The target is a helix-turn-helix transcriptional regulator from Providencia: MNSTNSISSQVGLNLKKLRCDAGFTAFQFAKLVGIKSEQQLYRYERGVNKIGIDELVAALKALDISIGDFFEQIDKESLATDEFVDIDKEKHYIETQMIIDPSSNTY

The starting design is a 69-residue minibinder: PSLELYRRILSLLRRYMREALRDARRAAAEAGEEPDEDAPDYTEAEVRAGARRMLREFQRWWRRLLAAQ

The two are predicted to dock like this:
Amino acid sequence: MNSTNSISSQVGLNLKKLRCDAGFTAFQFAKLVGIKSEQQLYRYERGVNKIGIDELVAALKALDISIGDFFEQIDKESLATDEFVDIDKEKHYIETQMIIDPSSNTY
Amino acid sequence: PSLELYRRILSLLRRYMREALRDARRAAAEAGEEPDEDAPDYTEAEVRAGARRMLREFQRWWRRLLAAQ
Repeated sequence: MNSTNSISSQVGLNLKKLRCDAGFTAFQFAKLVGIKSEQQLYRYERGVNKIGIDELVAALKALDISIGDFFEQIDKESLATDEFVDIDKEKHYIETQMIIDPSSNTY
Repeated sequence: PSLELYRRILSLLRRYMREALRDARRAAAEAGEEPDEDAPDYTEAEVRAGARRMLREFQRWWRRLLAAQ
């Protein structure tokens, strides 16, 4: 599905889940985070608009959710539809990439 | 925590940043055209600054996760 291939759509969906679980209305949350309106927040959550990185950071801080935990949840949702990856290959590549050639961003 | 987890989360963060950067560049190229409510209202410079902030927060999270082991 095209929307599920967009990281921005996955971000919006999970943000909505967390906002609702925390008990914020769209109006309250938009105002708290500095998003222009509740309509803009709804568009972010449905994946129609792409939430900015600064807005996302502010939203997660307001929810007291770390960046790592948030994207770990998205990763778990992607694993439900994908197979395992080669852990040994990935471990070695990451360390080498960060030291030798940080410009190689194919992953 | 494993390096597989680190690598997977970092890959997701990089995808998000690349998409945001691409969208900001497209919006800048289309400036002065018909308004588009779906267009981002952030600049490439803001995306880059936010990406650095987000990567620092990710690294702090990872170090805390390792320290808890």

The site is a largely hydrophobic patch formed by target Ile7, Val11, Ile53, Ile67, Phe71 and Ile74, with charged residues such as Lys50, Asp54 and Asp75 around it. The binder meets it with two helices and the loop between them. Every structure and outcome here is a computational prediction, and none is measured. Each candidate makes one or two substitutions in the running best, which at first is the starting design.

## Candidate 1: p.Gly50Leu

Gly50, in binder helix 2, only grazes target Ile53 and Asp54. Leucine here is predicted to weaken binding sharply. The variant has no reliable placement on the target, so its contacts cannot be read. Glycine probably allows a close approach that a bulky side chain obstructs.

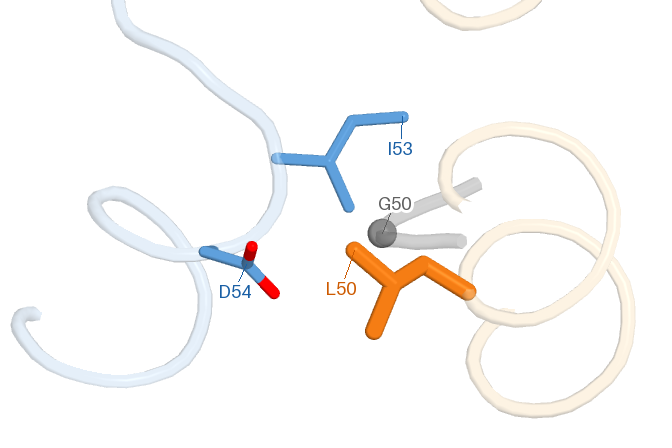
Close-up of p.Gly50Leu, with the old residue in gray, the new side chain in orange, and target Ile53 and Asp54 in blue. Dashes in these pictures mark polar contacts in a single prediction; the text counts only contacts that most of the models share.

## Candidate 2: p.Arg8Phe

Arg8, in binder helix 1, lies against target Asp75 and Leu79 and forms a salt bridge with the aspartate. With phenylalanine, predicted affinity falls steeply, and no dependable binding pose emerges. An aromatic ring cannot replace the charge pairing, which is the likely cost.

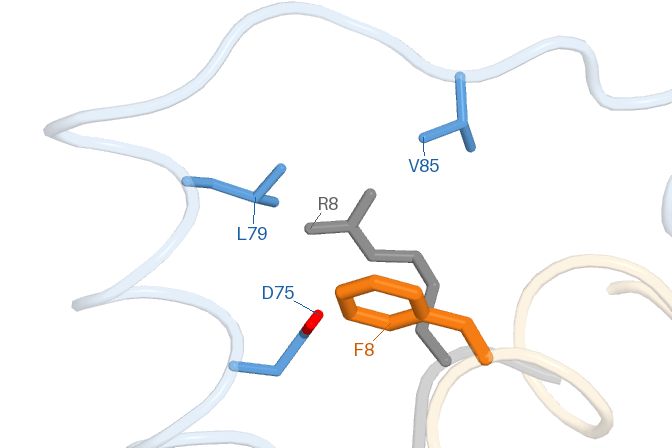
The p.Arg8Phe variant laid onto the earlier pose, beside target Asp75, Leu79 and Val85.

## Candidate 3: p.Leu3Trp and p.Tyr6Val

Neither Leu3 nor Tyr6, early in binder helix 1, touches the target consistently. Together the substitutions are predicted to destabilize the complex. The binder shifts, its Trp3 resting on target Lys91 and Ile94 and its Val6 brushing that same isoleucine. These contacts do not explain the loss, and either substitution could be responsible.

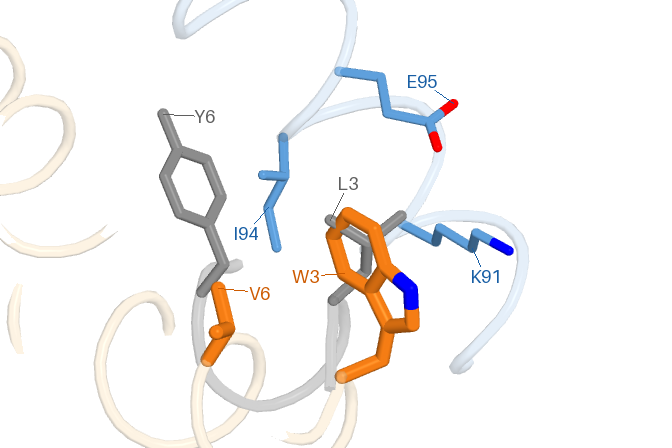
Substitutions p.Leu3Trp and p.Tyr6Val with target Lys91, Ile94 and Glu95.

## Candidate 4: p.Trp61Ser

Trp61, in binder helix 2, covers target Gly68 and hydrogen-bonds to Asp69. Serine is predicted to weaken binding. In the altered pose it only skims target Ser66, Ile67 and Gly68, although binder Arg14 picks up target His92. A broad ring suits the surface a glycine leaves open, and serine seems too short to cover it or keep the hydrogen bond.

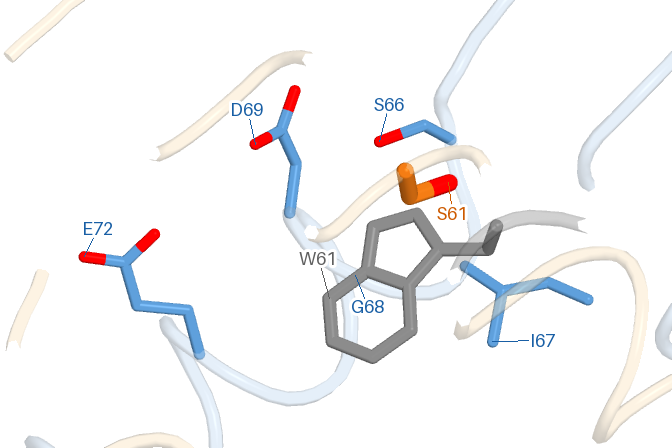
Substitution p.Trp61Ser with target Ser66, Ile67, Gly68 and Asp69.

## Candidate 5: p.Arg15Leu and p.Gly50Asn

Binder Arg15, in helix 1, lightly touches target Asn5 and Ile7, while binder Gly50 grazes target Ile53 and Asp54. Predicted affinity falls for this pair. The leucine meets target Ile7 and the asparagine presses against Ile53 and Asp54, but the pose moves: binder Ile9 leaves target Phe71, and binder Arg53 loses its salt bridge to target Asp54. Crowding at position 50 would fit candidate 1, though it is not isolated here.

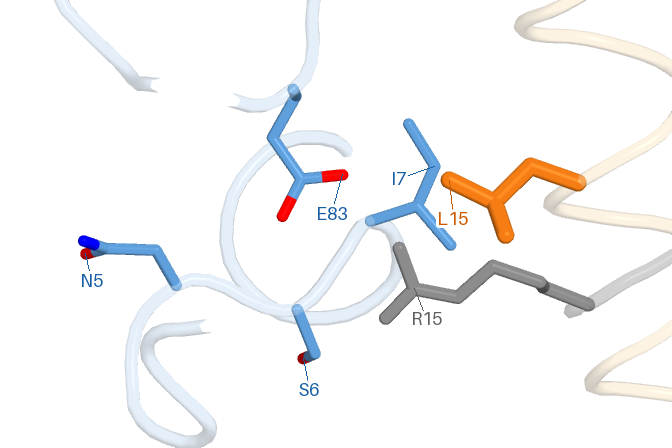
Substitution p.Arg15Leu with target Asn5, Ser6 and Ile7.

## Candidate 6: p.Arg7Lys and p.Tyr42Glu

Binder Arg7, in helix 1, contacts target Tyr107, and Tyr42 in the binder loop sits on target Gly52. Replacing both leaves predicted affinity about level. In a shifted pose, the lysine has no steady partner. The glutamate keeps target Gly52 and hydrogen-bonds to the backbone of Ile53 and Asp54, but repulsion from the Asp54 side chain may cancel that gain.

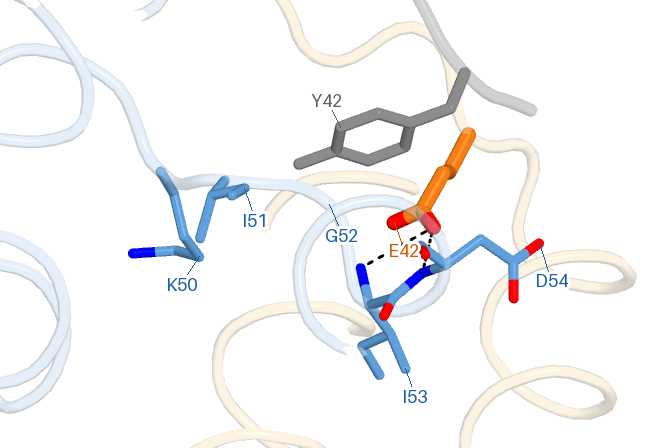
Substitution p.Tyr42Glu with target Gly52, Ile53 and Asp54.

## Candidate 7: p.Phe58Val

Phe58, in binder helix 2, has no persistent target contact. Valine is predicted to destabilize the complex. It reaches target Ile67, and as the pose moves, binder Arg14 gains target Tyr93 and a salt bridge to Glu90, while binder Leu13 loses target Phe71. The phenylalanine may support the interface indirectly by holding the binder's helices in place.

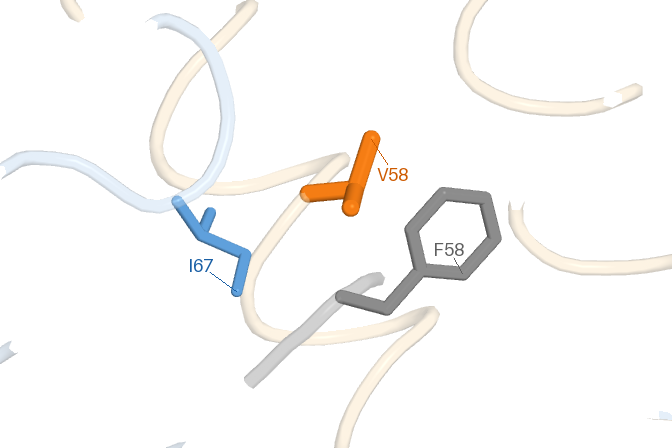
Substitution p.Phe58Val with target Ile67.

## Candidate 8: p.Ala20Gly and p.Glu46Pro

Binder Ala20 in helix 1 and Glu46 in helix 2 make glancing contact with target Ile53 and Asp54, respectively. The pair is predicted to weaken binding greatly. The binder repositions, with the glycine just reaching target Lys50, the proline still grazing Asp54, and binder Arg53 gaining target Val57. Both glycine and proline can disrupt helices, so either could be undermining the binder's shape.

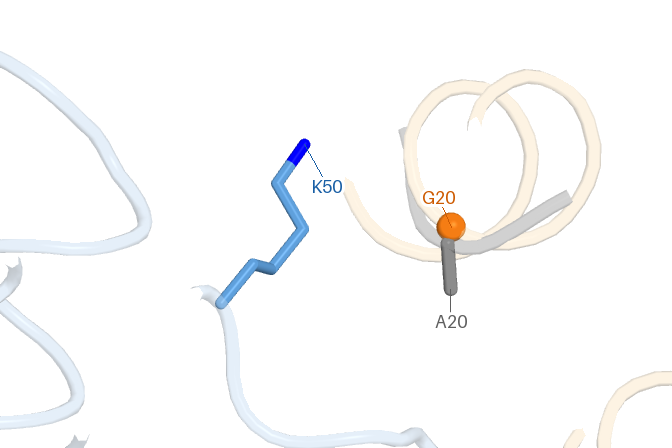
Substitution p.Ala20Gly near target Lys50, with the old binder laid onto the new pose.

## Candidate 9: p.Glu4Ala and p.Arg7Leu

In binder helix 1, Glu4 has no regular target partner and Arg7 lies against target Tyr107. Predicted affinity hardly changes when both are replaced. The pose shifts, bringing the alanine just within reach of target Ile87 and the leucine onto Lys91 and Ile94. This looks like an even trade of peripheral contacts.

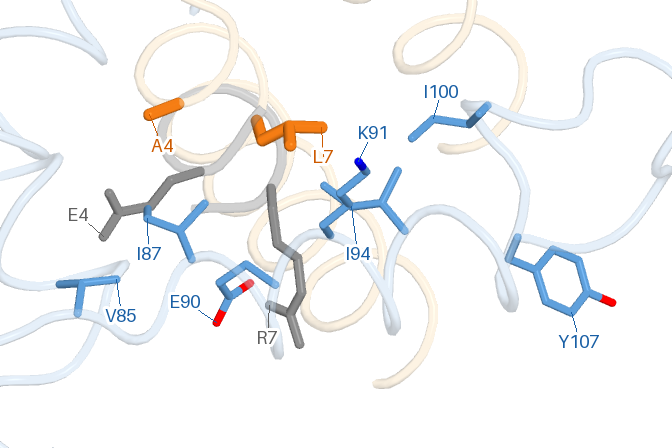
Substitutions p.Glu4Ala and p.Arg7Leu with target Ile87, Lys91, Ile94 and Tyr107.

## Candidate 10: p.Glu37Trp

Glu37, in the binder loop, skims target Gln40, Arg43 and Asn49. Tryptophan is predicted to neither strengthen nor weaken binding appreciably. The pose changes and the ring finds no lasting target contact, so there is apparently little lost and little gained.

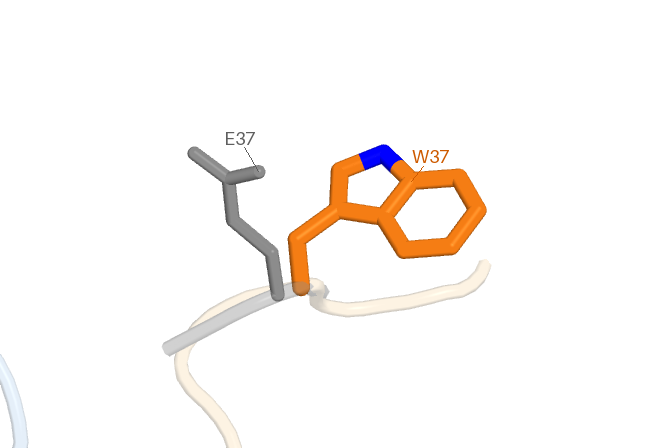
Substitution p.Glu37Trp, with the old binder laid onto the new pose and no target residue close enough to draw.

## Candidate 11: p.Ile9Leu

Ile9, in binder helix 1, nestles against target Phe71, Glu72 and Asp75. With leucine, the predicted stability of the complex is much the same. All those contacts persist, while binder Met54 adds target Val57 and binder Trp61 adds target Ser66. The two isomers seem to fill this space equally well.

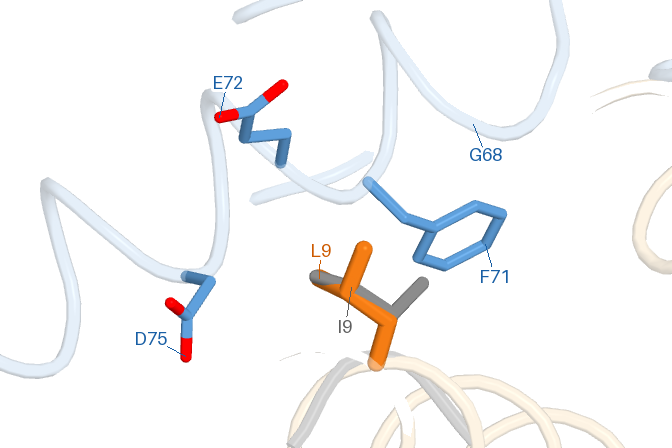
Substitution p.Ile9Leu with target Phe71, Glu72 and Asp75, the old binder laid onto the new pose.

## Candidate 12: p.Glu57Asp

Glu57, in binder helix 2, leans on target Ile67. Shortening it to aspartate leaves predicted affinity essentially unchanged. The binder shifts, and the new side chain only brushes target Val57 and Ile67, suggesting that the glutamate's packing contributes little.

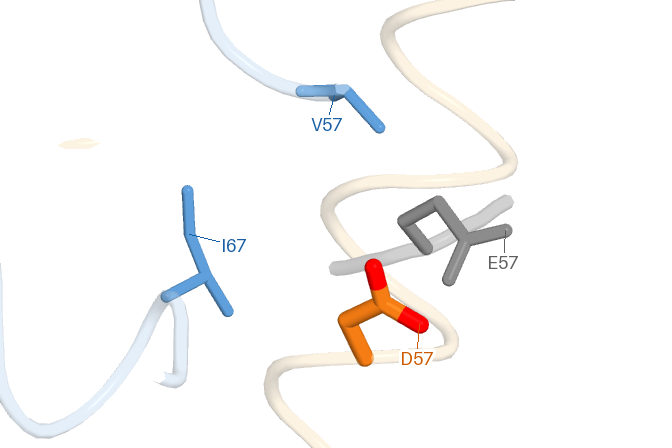
Substitution p.Glu57Asp with target Val57 and Ile67.

## Candidate 13: p.Arg7Leu

Binder Arg7, which contacts target Tyr107, now changes alone. Predicted binding stays about where it was. The leucine lies against target Ile87, Glu90 and Lys91. Binder Leu10 also gains target Ile94, and binder Ser11 and Arg14 engage target Glu90, the latter through a salt bridge. As in candidate 9, extra contacts in this region bring no evident benefit.

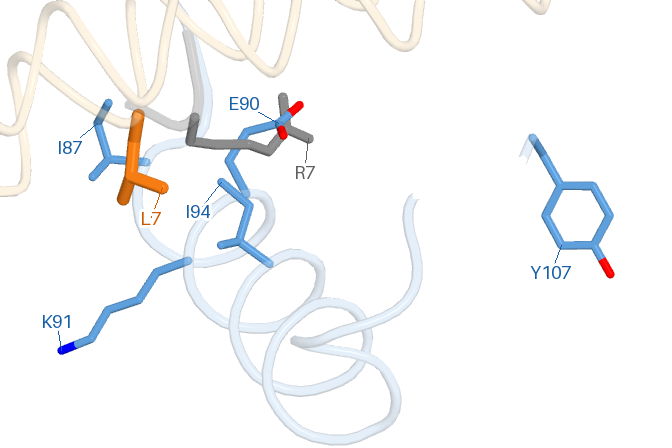
Substitution p.Arg7Leu with target Ile87, Glu90, Lys91 and Tyr107.

## Candidate 14: p.Arg14Met and p.Tyr16Met

In binder helix 1, Arg14 only grazes target Tyr107. Binder Tyr16 fits among target Ile7, Val11, Ile53 and Leu56 and hydrogen-bonds to the Ile51 backbone. The two methionines are predicted to destabilize the complex severely, and the binder can no longer be placed with confidence. Losing the tyrosine is the likelier cause, since methionine has neither its ring nor its hydroxyl, but the substitutions are not separated.

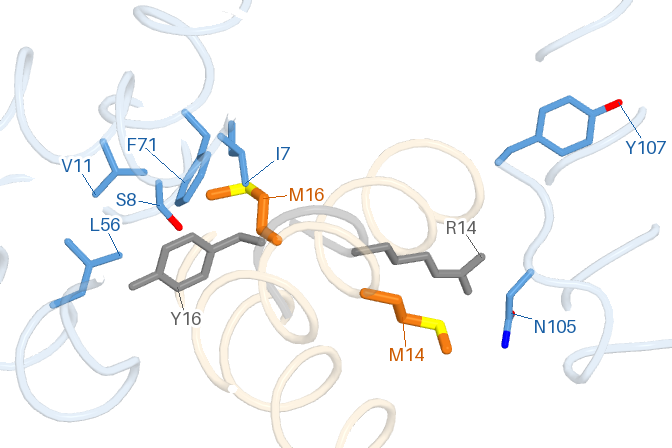
The variant with p.Arg14Met and p.Tyr16Met laid onto the earlier pose, near target Ile7, Val11, Leu56 and Tyr107.

## Candidate 15: p.Leu13Met and p.Asp36Ser

Leu13, in binder helix 1, rests on target Phe71, while Asp36 in the binder loop has no steady target contact. Predicted affinity rises, and both substitutions enter the running best.

In the adjusted pose, the methionine spans target Ile67 and Phe71, and the serine still has no regular partner. Binder Met54 gains target Val57, binder Trp61 gains target Ser66, and binder Glu57 forms a salt bridge with target Lys61. Methionine's longer, flexible chain plausibly suits the hydrophobic patch, although an indirect effect of the loop substitution cannot be excluded.

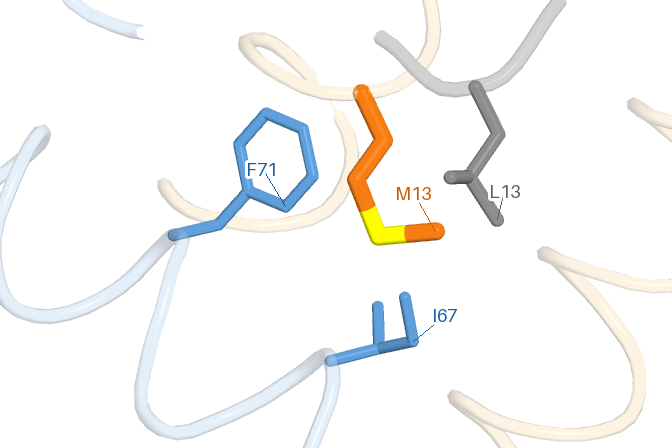
Substitution p.Leu13Met with target Ile67 and Phe71.

## Candidate 16: p.Ala20Leu

In the new running best, Ala20 of binder helix 1 scarcely reaches target Lys50. Leucine is predicted to strengthen binding greatly, and this candidate becomes the running best.

The leucine settles against target Lys50, Gly52 and Ile53, probably filling space that alanine leaves empty. Its neighbors rearrange as the pose shifts. Binder Arg15 and Glu19 gain target Ile7, binder Tyr16 trades target Lys50 and Ile53 for Ser8, and binder Leu5 loses target Glu72. Because the substitution comes alone, the gain can be assigned to it.

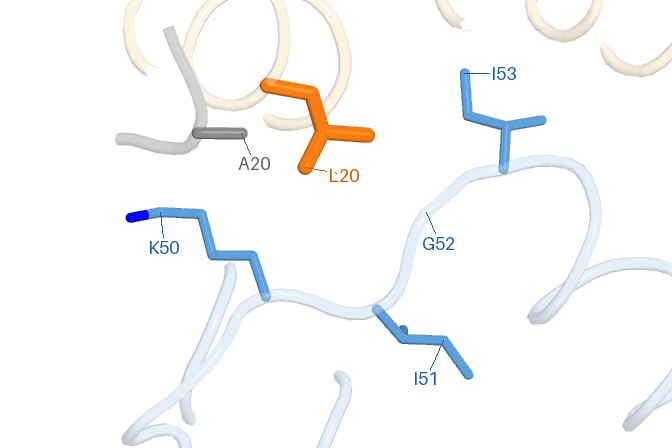
Substitution p.Ala20Leu with target Lys50, Ile51, Gly52 and Ile53.

## Candidate 17: p.Ile9Leu and p.Arg14Leu

Binder Ile9 now contacts target Glu72, and binder Arg14 has no consistent target partner. Leucine at both positions makes no clear difference to predicted affinity. The first touches target Glu72 and Asp75, the second His92 and Thr96. In the shifted pose, binder Tyr16 regains target Ile53, binder Arg18 forms a salt bridge with target Glu95, and binder Arg52 hydrogen-bonds to the backbone of target Ile100. The added contacts do not account for the flat result.

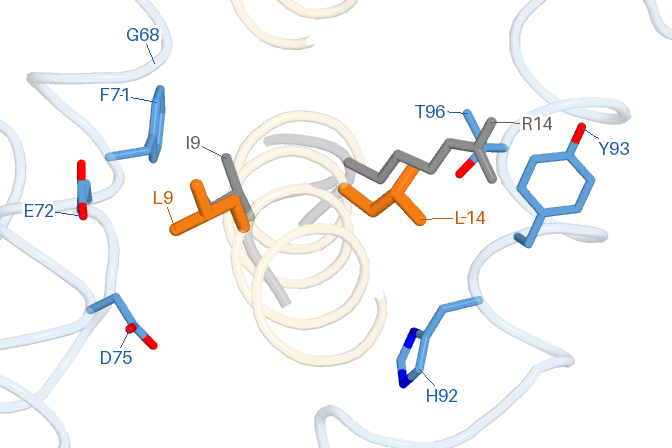
Substitutions p.Ile9Leu and p.Arg14Leu with target Glu72, Asp75, His92 and Thr96.

## Candidate 18: p.Glu19Gln and p.Arg52Lys

Glu19, in binder helix 1, lies along target Ile7 and Lys50. Arg52, in binder helix 2, meets target Ser104 and Tyr107. After these substitutions the complex is predicted to be about as stable as before. The pose moves, the glutamine keeps only target Lys50, and the lysine has no lasting contact, so the lost interactions appear dispensable.

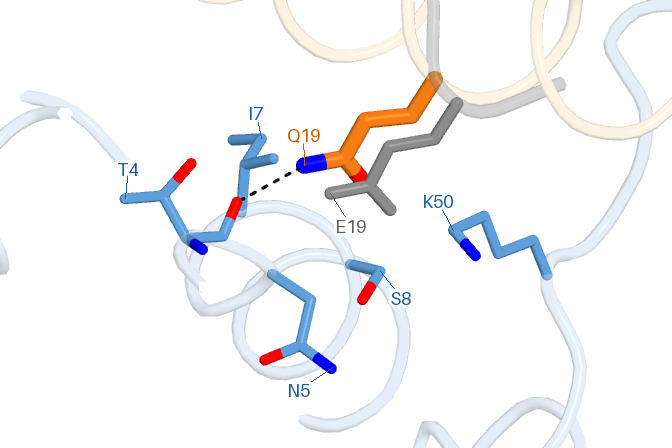
Substitution p.Glu19Gln with target Ile7, Ser8 and Lys50.

## The overall best and what the target favors

Candidate 16 is the overall best. It carries p.Leu13Met, p.Ala20Leu and p.Asp36Ser, has a confidently modelled interface, and is predicted to bind far more strongly than the starting design.

Its sequence is: PSLELYRRILSLMRRYMRELLRDARRAAAEAGEEPSEDAPDYTEAEVRAGARRMLREFQRWWRRLLAAQ

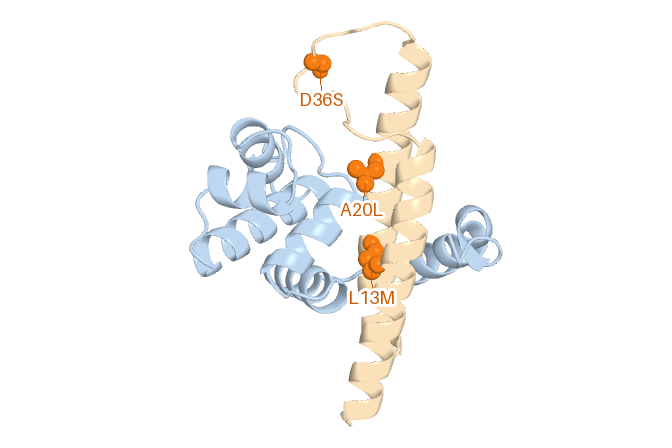
The whole final complex, with the target in pale blue, the binder in pale orange and the side chains that differ from the start as orange spheres.

The predictions favor a hydrophobic face on binder helix 1 that closely fits the target's patch. Binder Leu12 covers target Ile7 and Ile74, while binder Met13 spans target Ile67 and Phe71. Binder Tyr16 supplies a ring against target Ile7 and Val11, along with a hydrogen bond to the Ile51 backbone. The clearest gain comes from a larger aliphatic side chain, leucine, at binder position 20, facing target Lys50, Gly52 and Ile53.

Around that face, they favor a positive charge at binder position 8 for target Asp75, and a large aromatic hydrogen-bond donor at position 61 for target Gly68 and Asp69. The final model also places binder Met54 on target Ile53 and Ile67, and pairs binder Asp23 and Arg53 with target Lys50 and Asp54, respectively, though no candidate tests those positions.

The predictions argue against adding bulk at binder Gly50, shrinking binder Phe58 or Trp61 and, less certainly, introducing glycine or proline into the helices. Extra contacts with the target stretch from Ile87 onward bring no predicted gain in these candidates, so the favored priority is a snug fit over the hydrophobic patch with its surrounding salt bridges intact.